Our target was a bacterial four helix bundle protein: MPRYEELGVWQLANKLVMEVCRIVNQYPREATCNDLAIQMKGSAMGVAMNIAEGHSQQTLDEYRHFLEAAMNSLRDIILFLRISHQNQLINEASYNFLLKEYERVKCLVLSIVKWIENETNNSAIAA

Our starting binder was an antibody Fv: VH: EVQLVQSGAEVKKPGESLKISCKGSGYFSDKDGLGWVRQMPGKGLEWMGIIIQFIGLIRYSPSFQGQVTISADKSITTAYLQWSSLKASDTAMYYCARGVSGIVGTFEHWGQGTLVTVSS VL: DIVMTQTPLSSPVTLGQPASISCRSSQSVVNSSGKTKLYWLQQRPGQPPRLLIYEVSNRYSGVPDRFSGSGAGTDFTLKISRVEAEDVGVYYCMQNLYYPWTFGGGTKVEIK

Backbone model:
């Protein structure tokens, strides 16, 4: 069983998949709303899957590439949350909660990406 | 000056649990990796795994995956190596090591070692 | 997993004479910025290891200039130009590009 401290950003992203699924299951069954719900589930899963796949890679560069893919999924889910909110598909409390949590995931992922970029370009230098 | 100070030698029986520590002093950050290395008596160095607290990364060598737990305490810059059930084959010297400037696993600084002896 | 193969296993050397240690990686250890993640460590008897050479050829702070590293591709060499009594110990190469990180098997340098 993974420990929360070791997999913090992954655990957060994974928890949010279930929250997104719960919310979009309440959307109207109309084709447009159903398509949006499918896209939102896909993007939420994309965030969690890319973080997990990146964590399993043999190099930091490979990790970074998957985290950049996670950033694309984060951009998409945040956009879909705004569209859902503007079209009154999600109430204000759920919108603010999911937006805040996904912005938190985004900040964490971006910090890791920037850290990896620095590590890849730097050498150990004798002090 | 960076120093890594490890917990003292341990004498244990098979089946007992154990948690040894490595505490850093001086200037270093949670962005620096802290690794664990085993050296069995009269043998070479074996990389066990690493933790990089800043990015939440913990990686194990396949030989040690599921055999030990690597963890850290962010507030006091201490890392830990932990067994739930020791075996006689765990008898070895255990070193912690870390890099400088955030470069993962250069092993620039080494602890003094913790001798773990597991015998009946 | 990247296998690091060191030769020789043991290198008995007369004081003042050179020693040469070889390390071969099973695949390239060059990162996306062109840096070769190959390192040399020294472990004197009864002591923890210490860093000698980082990224193939760069001496770490406090390491005497009689130690030099070289190599390209997958073949790397550590040389001691004139072995001194304090150089007795075991020398390891290691790579830290691919997880799991791996050490060579070690080369024991001793005075004959």
């Amino acid at each position: 069983m993974p420990r929360y401290e070791e997999l913090g950003v992954w655990q957060l992203a994974n928890k949010l998949v279930m929250e997104v699924c719960r919310i979009v299951n309440q959307y109207p069954r109309e084709a447009t709303c159903n398509d949006l719900a499918i896209q939102m589930k896909g993007s939420a899963m994309g965030v969690a899957m890319n973080i997990a796949e990146g964590h399993s890679q043999q190099t930091l560069d490979e990790y970074r590439h998957f985290l950049e893919a996670a950033m694309n999924s984060l951009r998409d889910i945040i956009l879909f949350l705004r569209i859902s909110h503007q079209n009154q598909l999600i109430n204000e409390a759920s919108y603010n909660f999911l937006l805040k949590e996904y912005e938190r995931v985004k900040c964490l992922v971006l910090s890791i990406v920037k850290w990896i970029e620095n590590e890849t370009n730097n050498s150990a230098i004798a002090a | 000056e960076v120093q890594l100070v490890q917990s003292g030698a341990e004498v244990k029986k098979p089946g007992e649990s154990l948690k040894i520590s490595c505490k850093g002093s001086g200037y270093f950050s949670d962005k620096d990796g802290l690794g664990w290395v085993r050296q069995m008596p009269g043998k070479g160095l074996e990389w066990m795994g690493i933790i990089i607290q800043f990015i939440g990364l913990i990686r194990y060598s396949p030989s040690f995956q599921g055999q030990v737990t690597i963890s850290a305490d962010k507030s006091i810059t201490t890392a830990y190596l932990q067994w739930s059930s020791l075996k006689a084959s765990d008898t070895a010297m255990y070193y912690c090591a870390r890099g400088v400037s955030g470069i993962v696993g250069t092993f620039e600084h080494w602890g003094q070692g913790t001798l773990v002896t597991v015998s009946s | 997993d990247i296998v690091m193969t060191q030769t020789p296993l043991s290198s008995p050397v007369t004081l003042g004479q050179p020693a040469s240690i070889s390390c071969r990686s099973s695949q390239s250890v060059v990162n996306s910025s062109g840096k070769t993640k190959l390192y040399w460590l020294q472990q004197r008897p009864g002591q923890p290891p210490r860093l000698l050479i980082y990224e193939v050829s760069n001496r770490y702070s406090g390491v005497p200039d009689r130690f030099s590293g070289s190599g390209a591709g997958t073949d790397f060499t550590l040389k001691i130009s004139r072995v001194e009594a304090e150089d007795v110990g075991v020398y390891y190469c290691m790579q830290n590009l691919y997880y799991p990180w791996t050490f060579g098997g070690g080369t024991k340098v001793e005075i004959k």

The site took in three parts of the target: Arg3, Glu6 and Leu7 near the N terminus, the helix ends and loop from His55 to Tyr63, and the helix face and tail from Ser111 to Ala126. Antibody residues carry a VH or VL label and are numbered sequentially along each chain; unlabelled residues are the target's. Every structure and outcome here came from computation, and none from an assay. Each design was compared with the best so far, which I'll call the parent sequence.

Let's talk about VL Y98E, in CDR-L3. The starting antibody had no reliable placement on the target, so its contacts were unknown. The mutation was predicted to hurt binding. This design could not be placed either, so no contact explained the result.

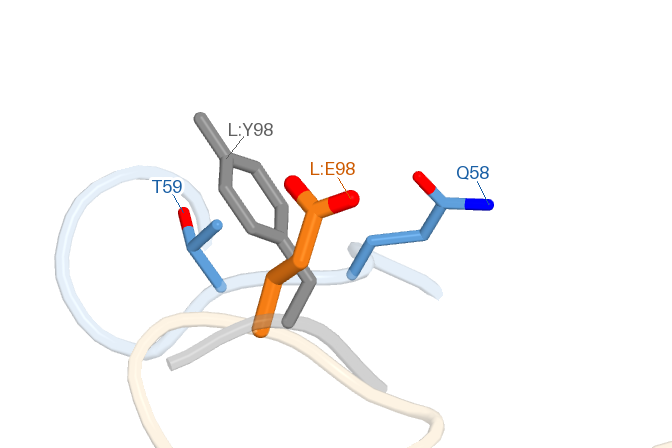
VL Y98E beside Gln58 and Thr59, with the old side chain gray, the new one orange and target residues blue. Here and below, any dashes link polar atoms that lie close in one sampled model; the text goes by what most predictions agree on, which may be fewer bonds.

If VH G56L in CDR-H2 and VH V104I in CDR-H3 were introduced together, what was the verdict? Predicted binding was impaired. Both added hydrophobic bulk, but the placement stayed uncertain and neither could be blamed alone.

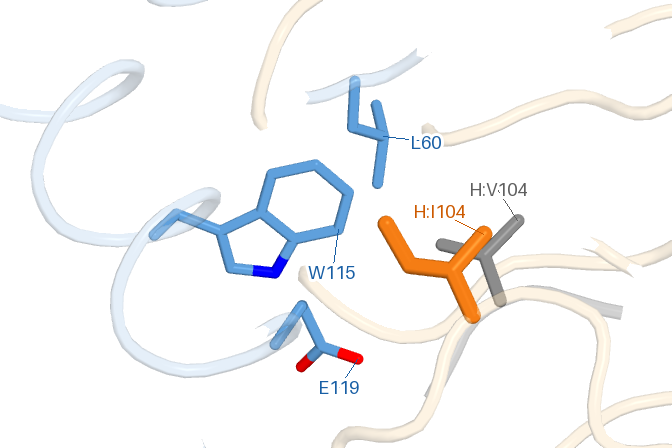
VH V104I with target Leu60, Trp115 and Glu119.

Judged against the parent sequence, VL S32R, which put a long, positive side chain into CDR-L1, diminished predicted binding. There was no trustworthy structure to say why.

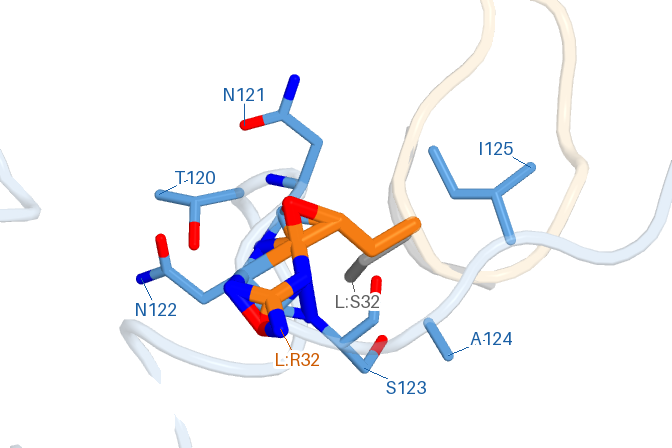
VL S32R near target Thr120 to Ile125, with the old binder laid onto the new pose.

Next door, VL S33N exchanged a hydroxyl for a larger amide and rendered the modelled antibody less sticky toward the target. Its contacts, too, were unresolved.

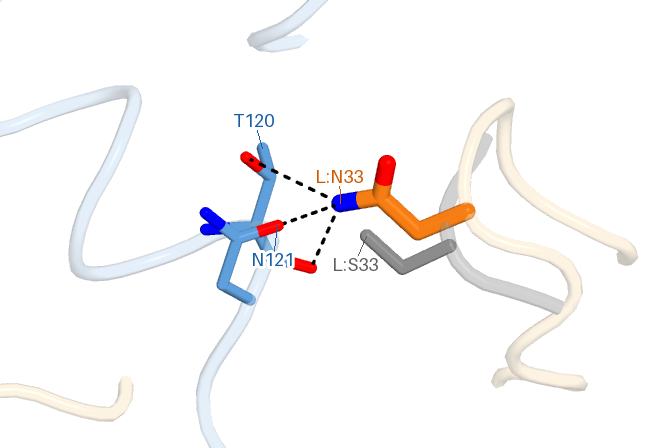
VL S33N with target Thr120 and Asn121.

Let's turn to VH I52A, which shortened a hydrophobic side chain in CDR-H2. It hurt predicted binding. Lost packing was a possible cause, though only a guess without a dependable complex.

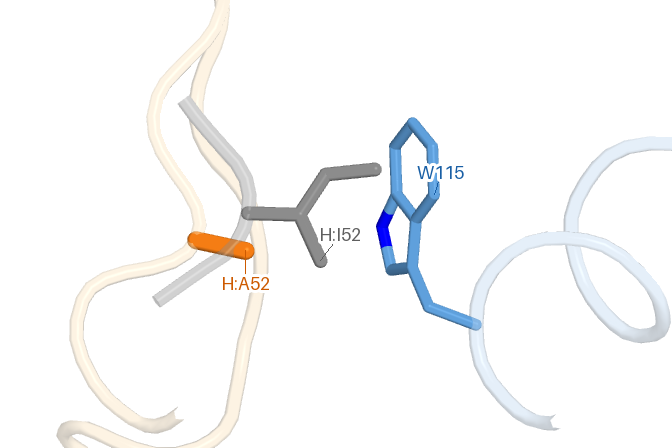
VH I52A near target Trp115, with the old binder laid onto the new pose.

When VL L97Y was introduced into CDR-L3, the computed verdict was a large improvement. The antibody now took a well-defined position, with VL Tyr97 resting against Thr59 and Asp61 and hydrogen bonding to Asp61. Tyrosine probably suited this polar patch because it offered a ring for packing plus a hydroxyl, which leucine lacks. This became the parent sequence.

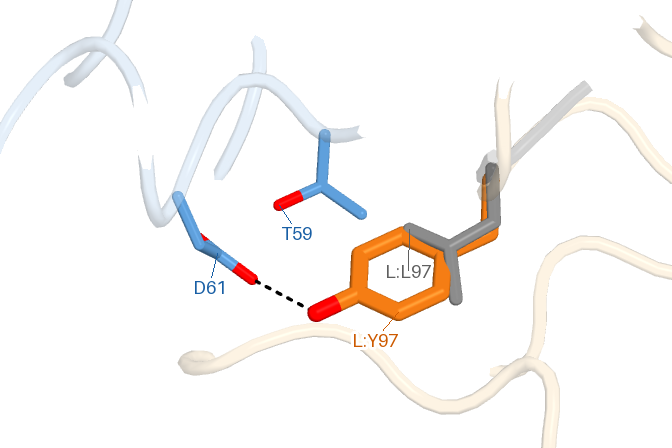
VL L97Y with target Thr59 and Asp61.

VH K31V replaced a CDR-H1 lysine that lay against Trp115. Compared with the parent sequence, it conferred weaker predicted binding and was dropped. Valine made a backbone hydrogen bond to Trp115 but lost the packing, suggesting that lysine's long carbon chain reached the ring where a short, branched one could not.

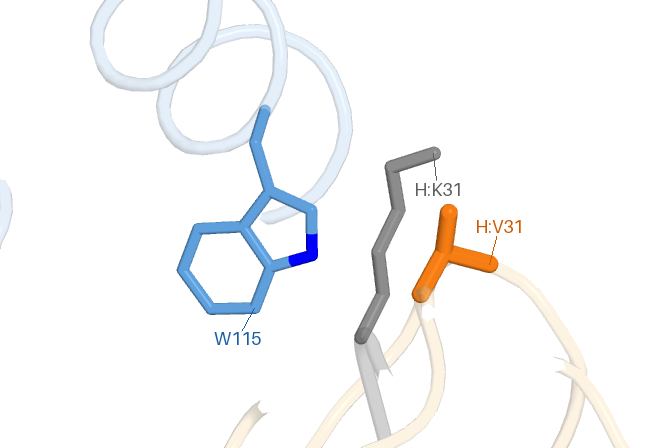
VH K31V with target Trp115.

In the next design, VL Y98R replaced a tyrosine that touched Thr59, and it made the antibody stickier in the prediction. Arginine kept that contact and added a salt bridge to Glu62. Charge pairing was the likely reason, which also fitted the poorer result with glutamate here.

Elsewhere, VH Phe54 gained packing against Ile112, and VH Ile55 and VH Gly56 gained backbone hydrogen bonds to His55. VL Tyr97 lost its packing on Asp61, and VL Tyr99 a backbone bond to Gln58. The mutation was carried forward.

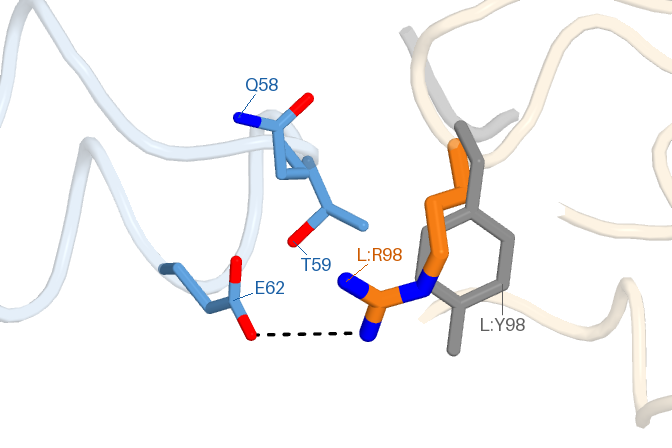
VL Y98R with target Gln58, Thr59 and Glu62.

Let's take VH G56S and VH V104H together. The glycine had a backbone hydrogen bond to His55; the valine lay against Trp115 and Glu119, with a backbone bond to the latter. The pair helped predicted binding, and both joined the parent sequence.

Those backbone bonds survived. VH Ser56 also touched Glu6 and Leu7 and bonded to the Glu6 backbone. VH His104 gave up valine's packing, settled against Asn122, and hydrogen bonded to Glu119 and the Ala124 backbone. Among other shifts, VH Ile55 reached Tyr63 and VH Ile103 reached Trp115, while VH Phe54 left Ser111. The added polar bonds plausibly helped, but neither mutation was tested alone.

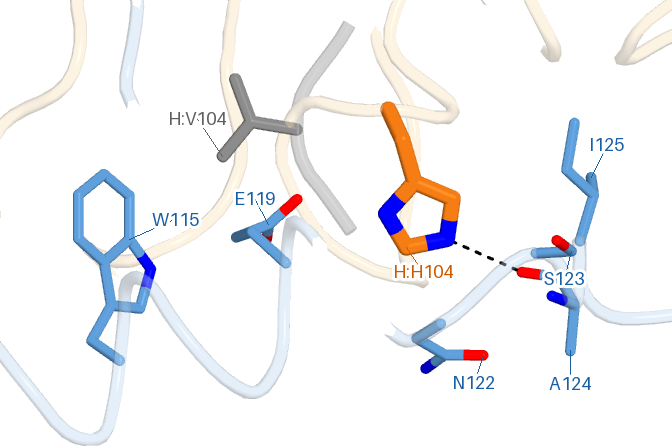
VH V104H with target Trp115, Glu119 and Asn122 to Ile125.

What if VH L57Q replaced a CDR-H2 leucine that only grazed His55? Predicted binding was essentially unchanged, and the parent sequence stayed. Glutamine packed against His55 and bonded to its backbone, but other contacts with Trp115, Ile125 and Ala126 disappeared, perhaps cancelling the gain.

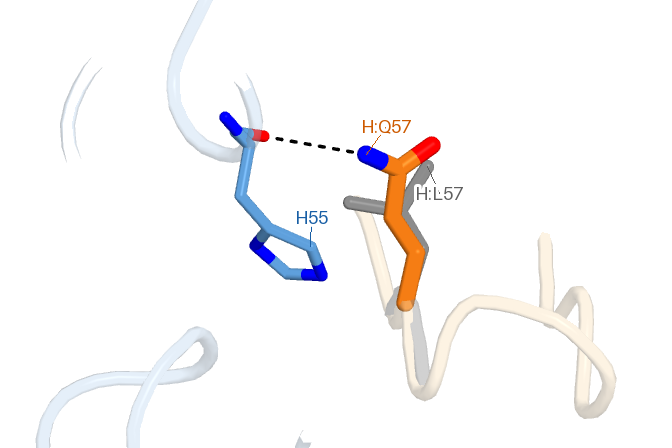
VH L57Q with target His55.

VH I55K changed an isoleucine that nestled among Tyr63, Ile112 and Trp115 and made a backbone bond to His55. Judged against the parent sequence, it greatly diminished predicted binding, and the antibody could no longer be placed reliably. The likely cause was putting a charge into a hydrophobic patch, where shedding its water would be costly.

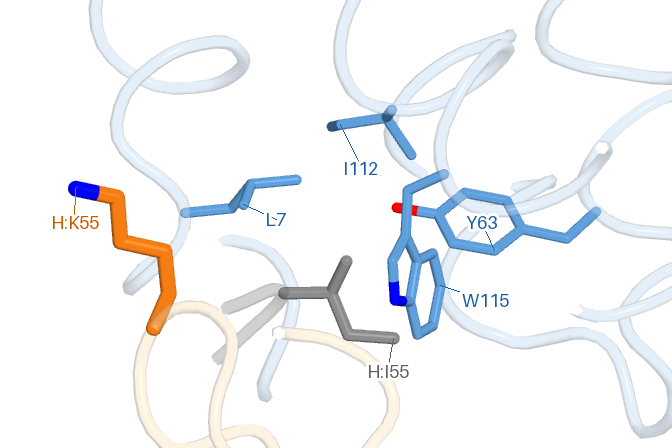
VH I55K laid onto the earlier design's pose, with target Leu7, Tyr63, Ile112 and Trp115.

Another design combined VL S32H and VL R98T. The serine had touched Asp61 and bonded to it through backbone and side chain; the arginine had touched Gln58 and Thr59 and paired with Glu62. Together, the mutations left the modelled antibody less sticky. Histidine lost the side-chain bond to Asp61, and threonine made only a bond to the Gln58 backbone, with no salt bridge. Either loss could have been responsible.

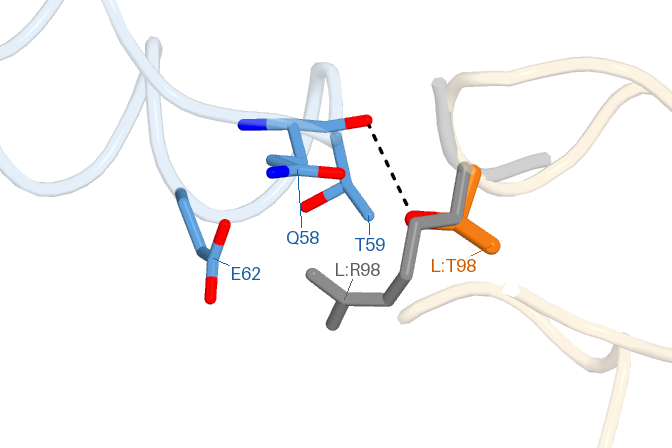
VL R98T with target Gln58, Thr59 and Glu62.

Let's talk about VL Y39I, at a CDR-L1 tyrosine that just brushed Ile125. It didn't appreciably change predicted binding and was not kept. Isoleucine had no consistent target contact, and although some contacts elsewhere slipped, the position seemed peripheral.

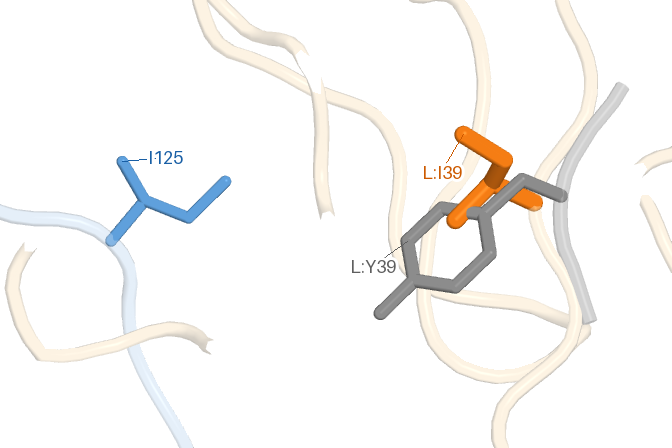
VL Y39I with target Ile125.

When VH K31I replaced the lysine lying against Trp115, the computed verdict was severe impairment. Isoleucine made no lasting contact, and CDR-H2 lost contacts with Ile112, His55 and Glu6. As with valine, a shorter, branched side chain apparently could not substitute for lysine's flexible reach.

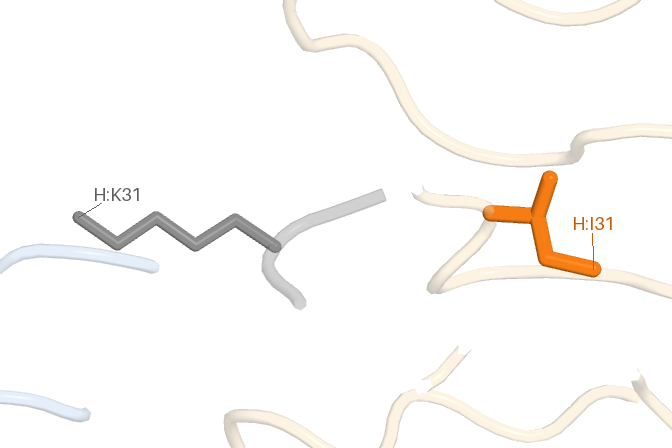
VH K31I, with the old binder laid onto the new pose and no target residue close enough to draw.

VL N31P replaced a CDR-L1 asparagine that hydrogen bonded to the Thr120 backbone. Relative to the parent sequence, it reduced predicted binding. Proline merely grazed Asp61. VL Lys35 and VL Lys37 picked up bonds to the target backbone, but CDR-H3 lost contacts with Trp115, Glu119 and Ala126. Proline cannot donate a hydrogen bond, and its rigid ring may also have reshaped the loop.

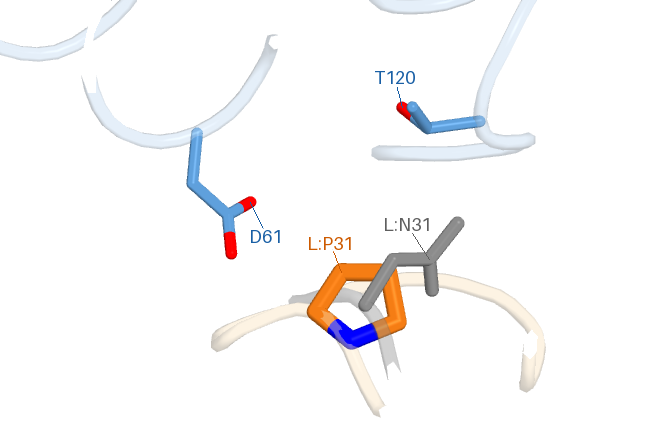
VL N31P with target Asp61 and Thr120.

VH I103V came paired with VL L97's successor being exchanged, as VL Y97W. The isoleucine had packed against Leu60, Trp115 and Glu119; the tyrosine had touched Thr59 and bonded to Asp61. This design was predicted to be less sticky. Valine no longer reached Leu60, and tryptophan touched Thr59 and Asp61 without the hydrogen bond. Both losses were plausible causes, and they could not be separated.

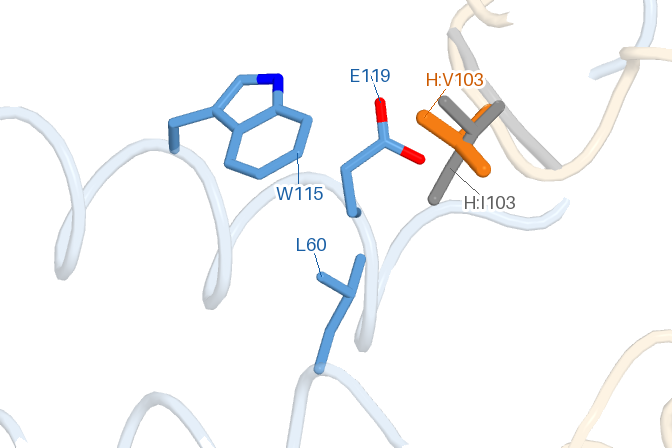
VH I103V with target Leu60, Trp115 and Glu119.

The best design overall carried VL L97Y, VL Y98R, VH G56S and VH V104H, and was predicted to bind far better than the start: VH: EVQLVQSGAEVKKPGESLKISCKGSGYFSDKDGLGWVRQMPGKGLEWMGIIIQFISLIRYSPSFQGQVTISADKSITTAYLQWSSLKASDTAMYYCARGVSGIHGTFEHWGQGTLVTVSS VL: DIVMTQTPLSSPVTLGQPASISCRSSQSVVNSSGKTKLYWLQQRPGQPPRLLIYEVSNRYSGVPDRFSGSGAGTDFTLKISRVEAEDVGVYYCMQNYRYPWTFGGGTKVEIK

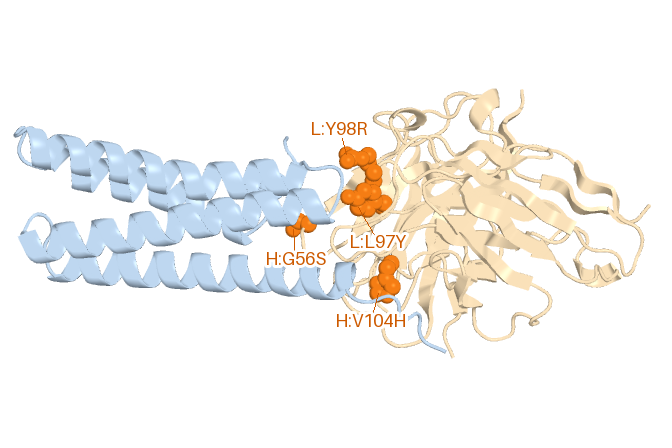
The final complex, with the target pale blue, the binder pale orange and side chains that differ from the start as orange spheres.

So what did this target want? At the hydrophobic patch of Leu60, Tyr63, Ile112 and Trp115, the predictions favored nonpolar packing, supplied by VH Ile52, VH Phe54, VH Ile55 and VH Ile103, along with the long side chain of VH Lys31. At the acidic edge, they favored hydroxyl donors for Asp61, from VL Tyr97 and VL Ser32, and a positive partner for Glu62, from VL Arg98.

Around that core, they favored polar side chains able to bond to target backbone: VH Ser56 and VH His104 as a pair, and VL Asn31 and VL Ser33 beside Thr120. VH position 57 and VL position 39 each tolerated the one change tried.

The predictions argued most strongly against a charged lysine at VH 55 and a branched isoleucine at VH 31. They also disfavored valine there, alanine at VH 52, an acid at VL 98, proline at VL 31, and larger replacements for the serines at VL 32 and VL 33.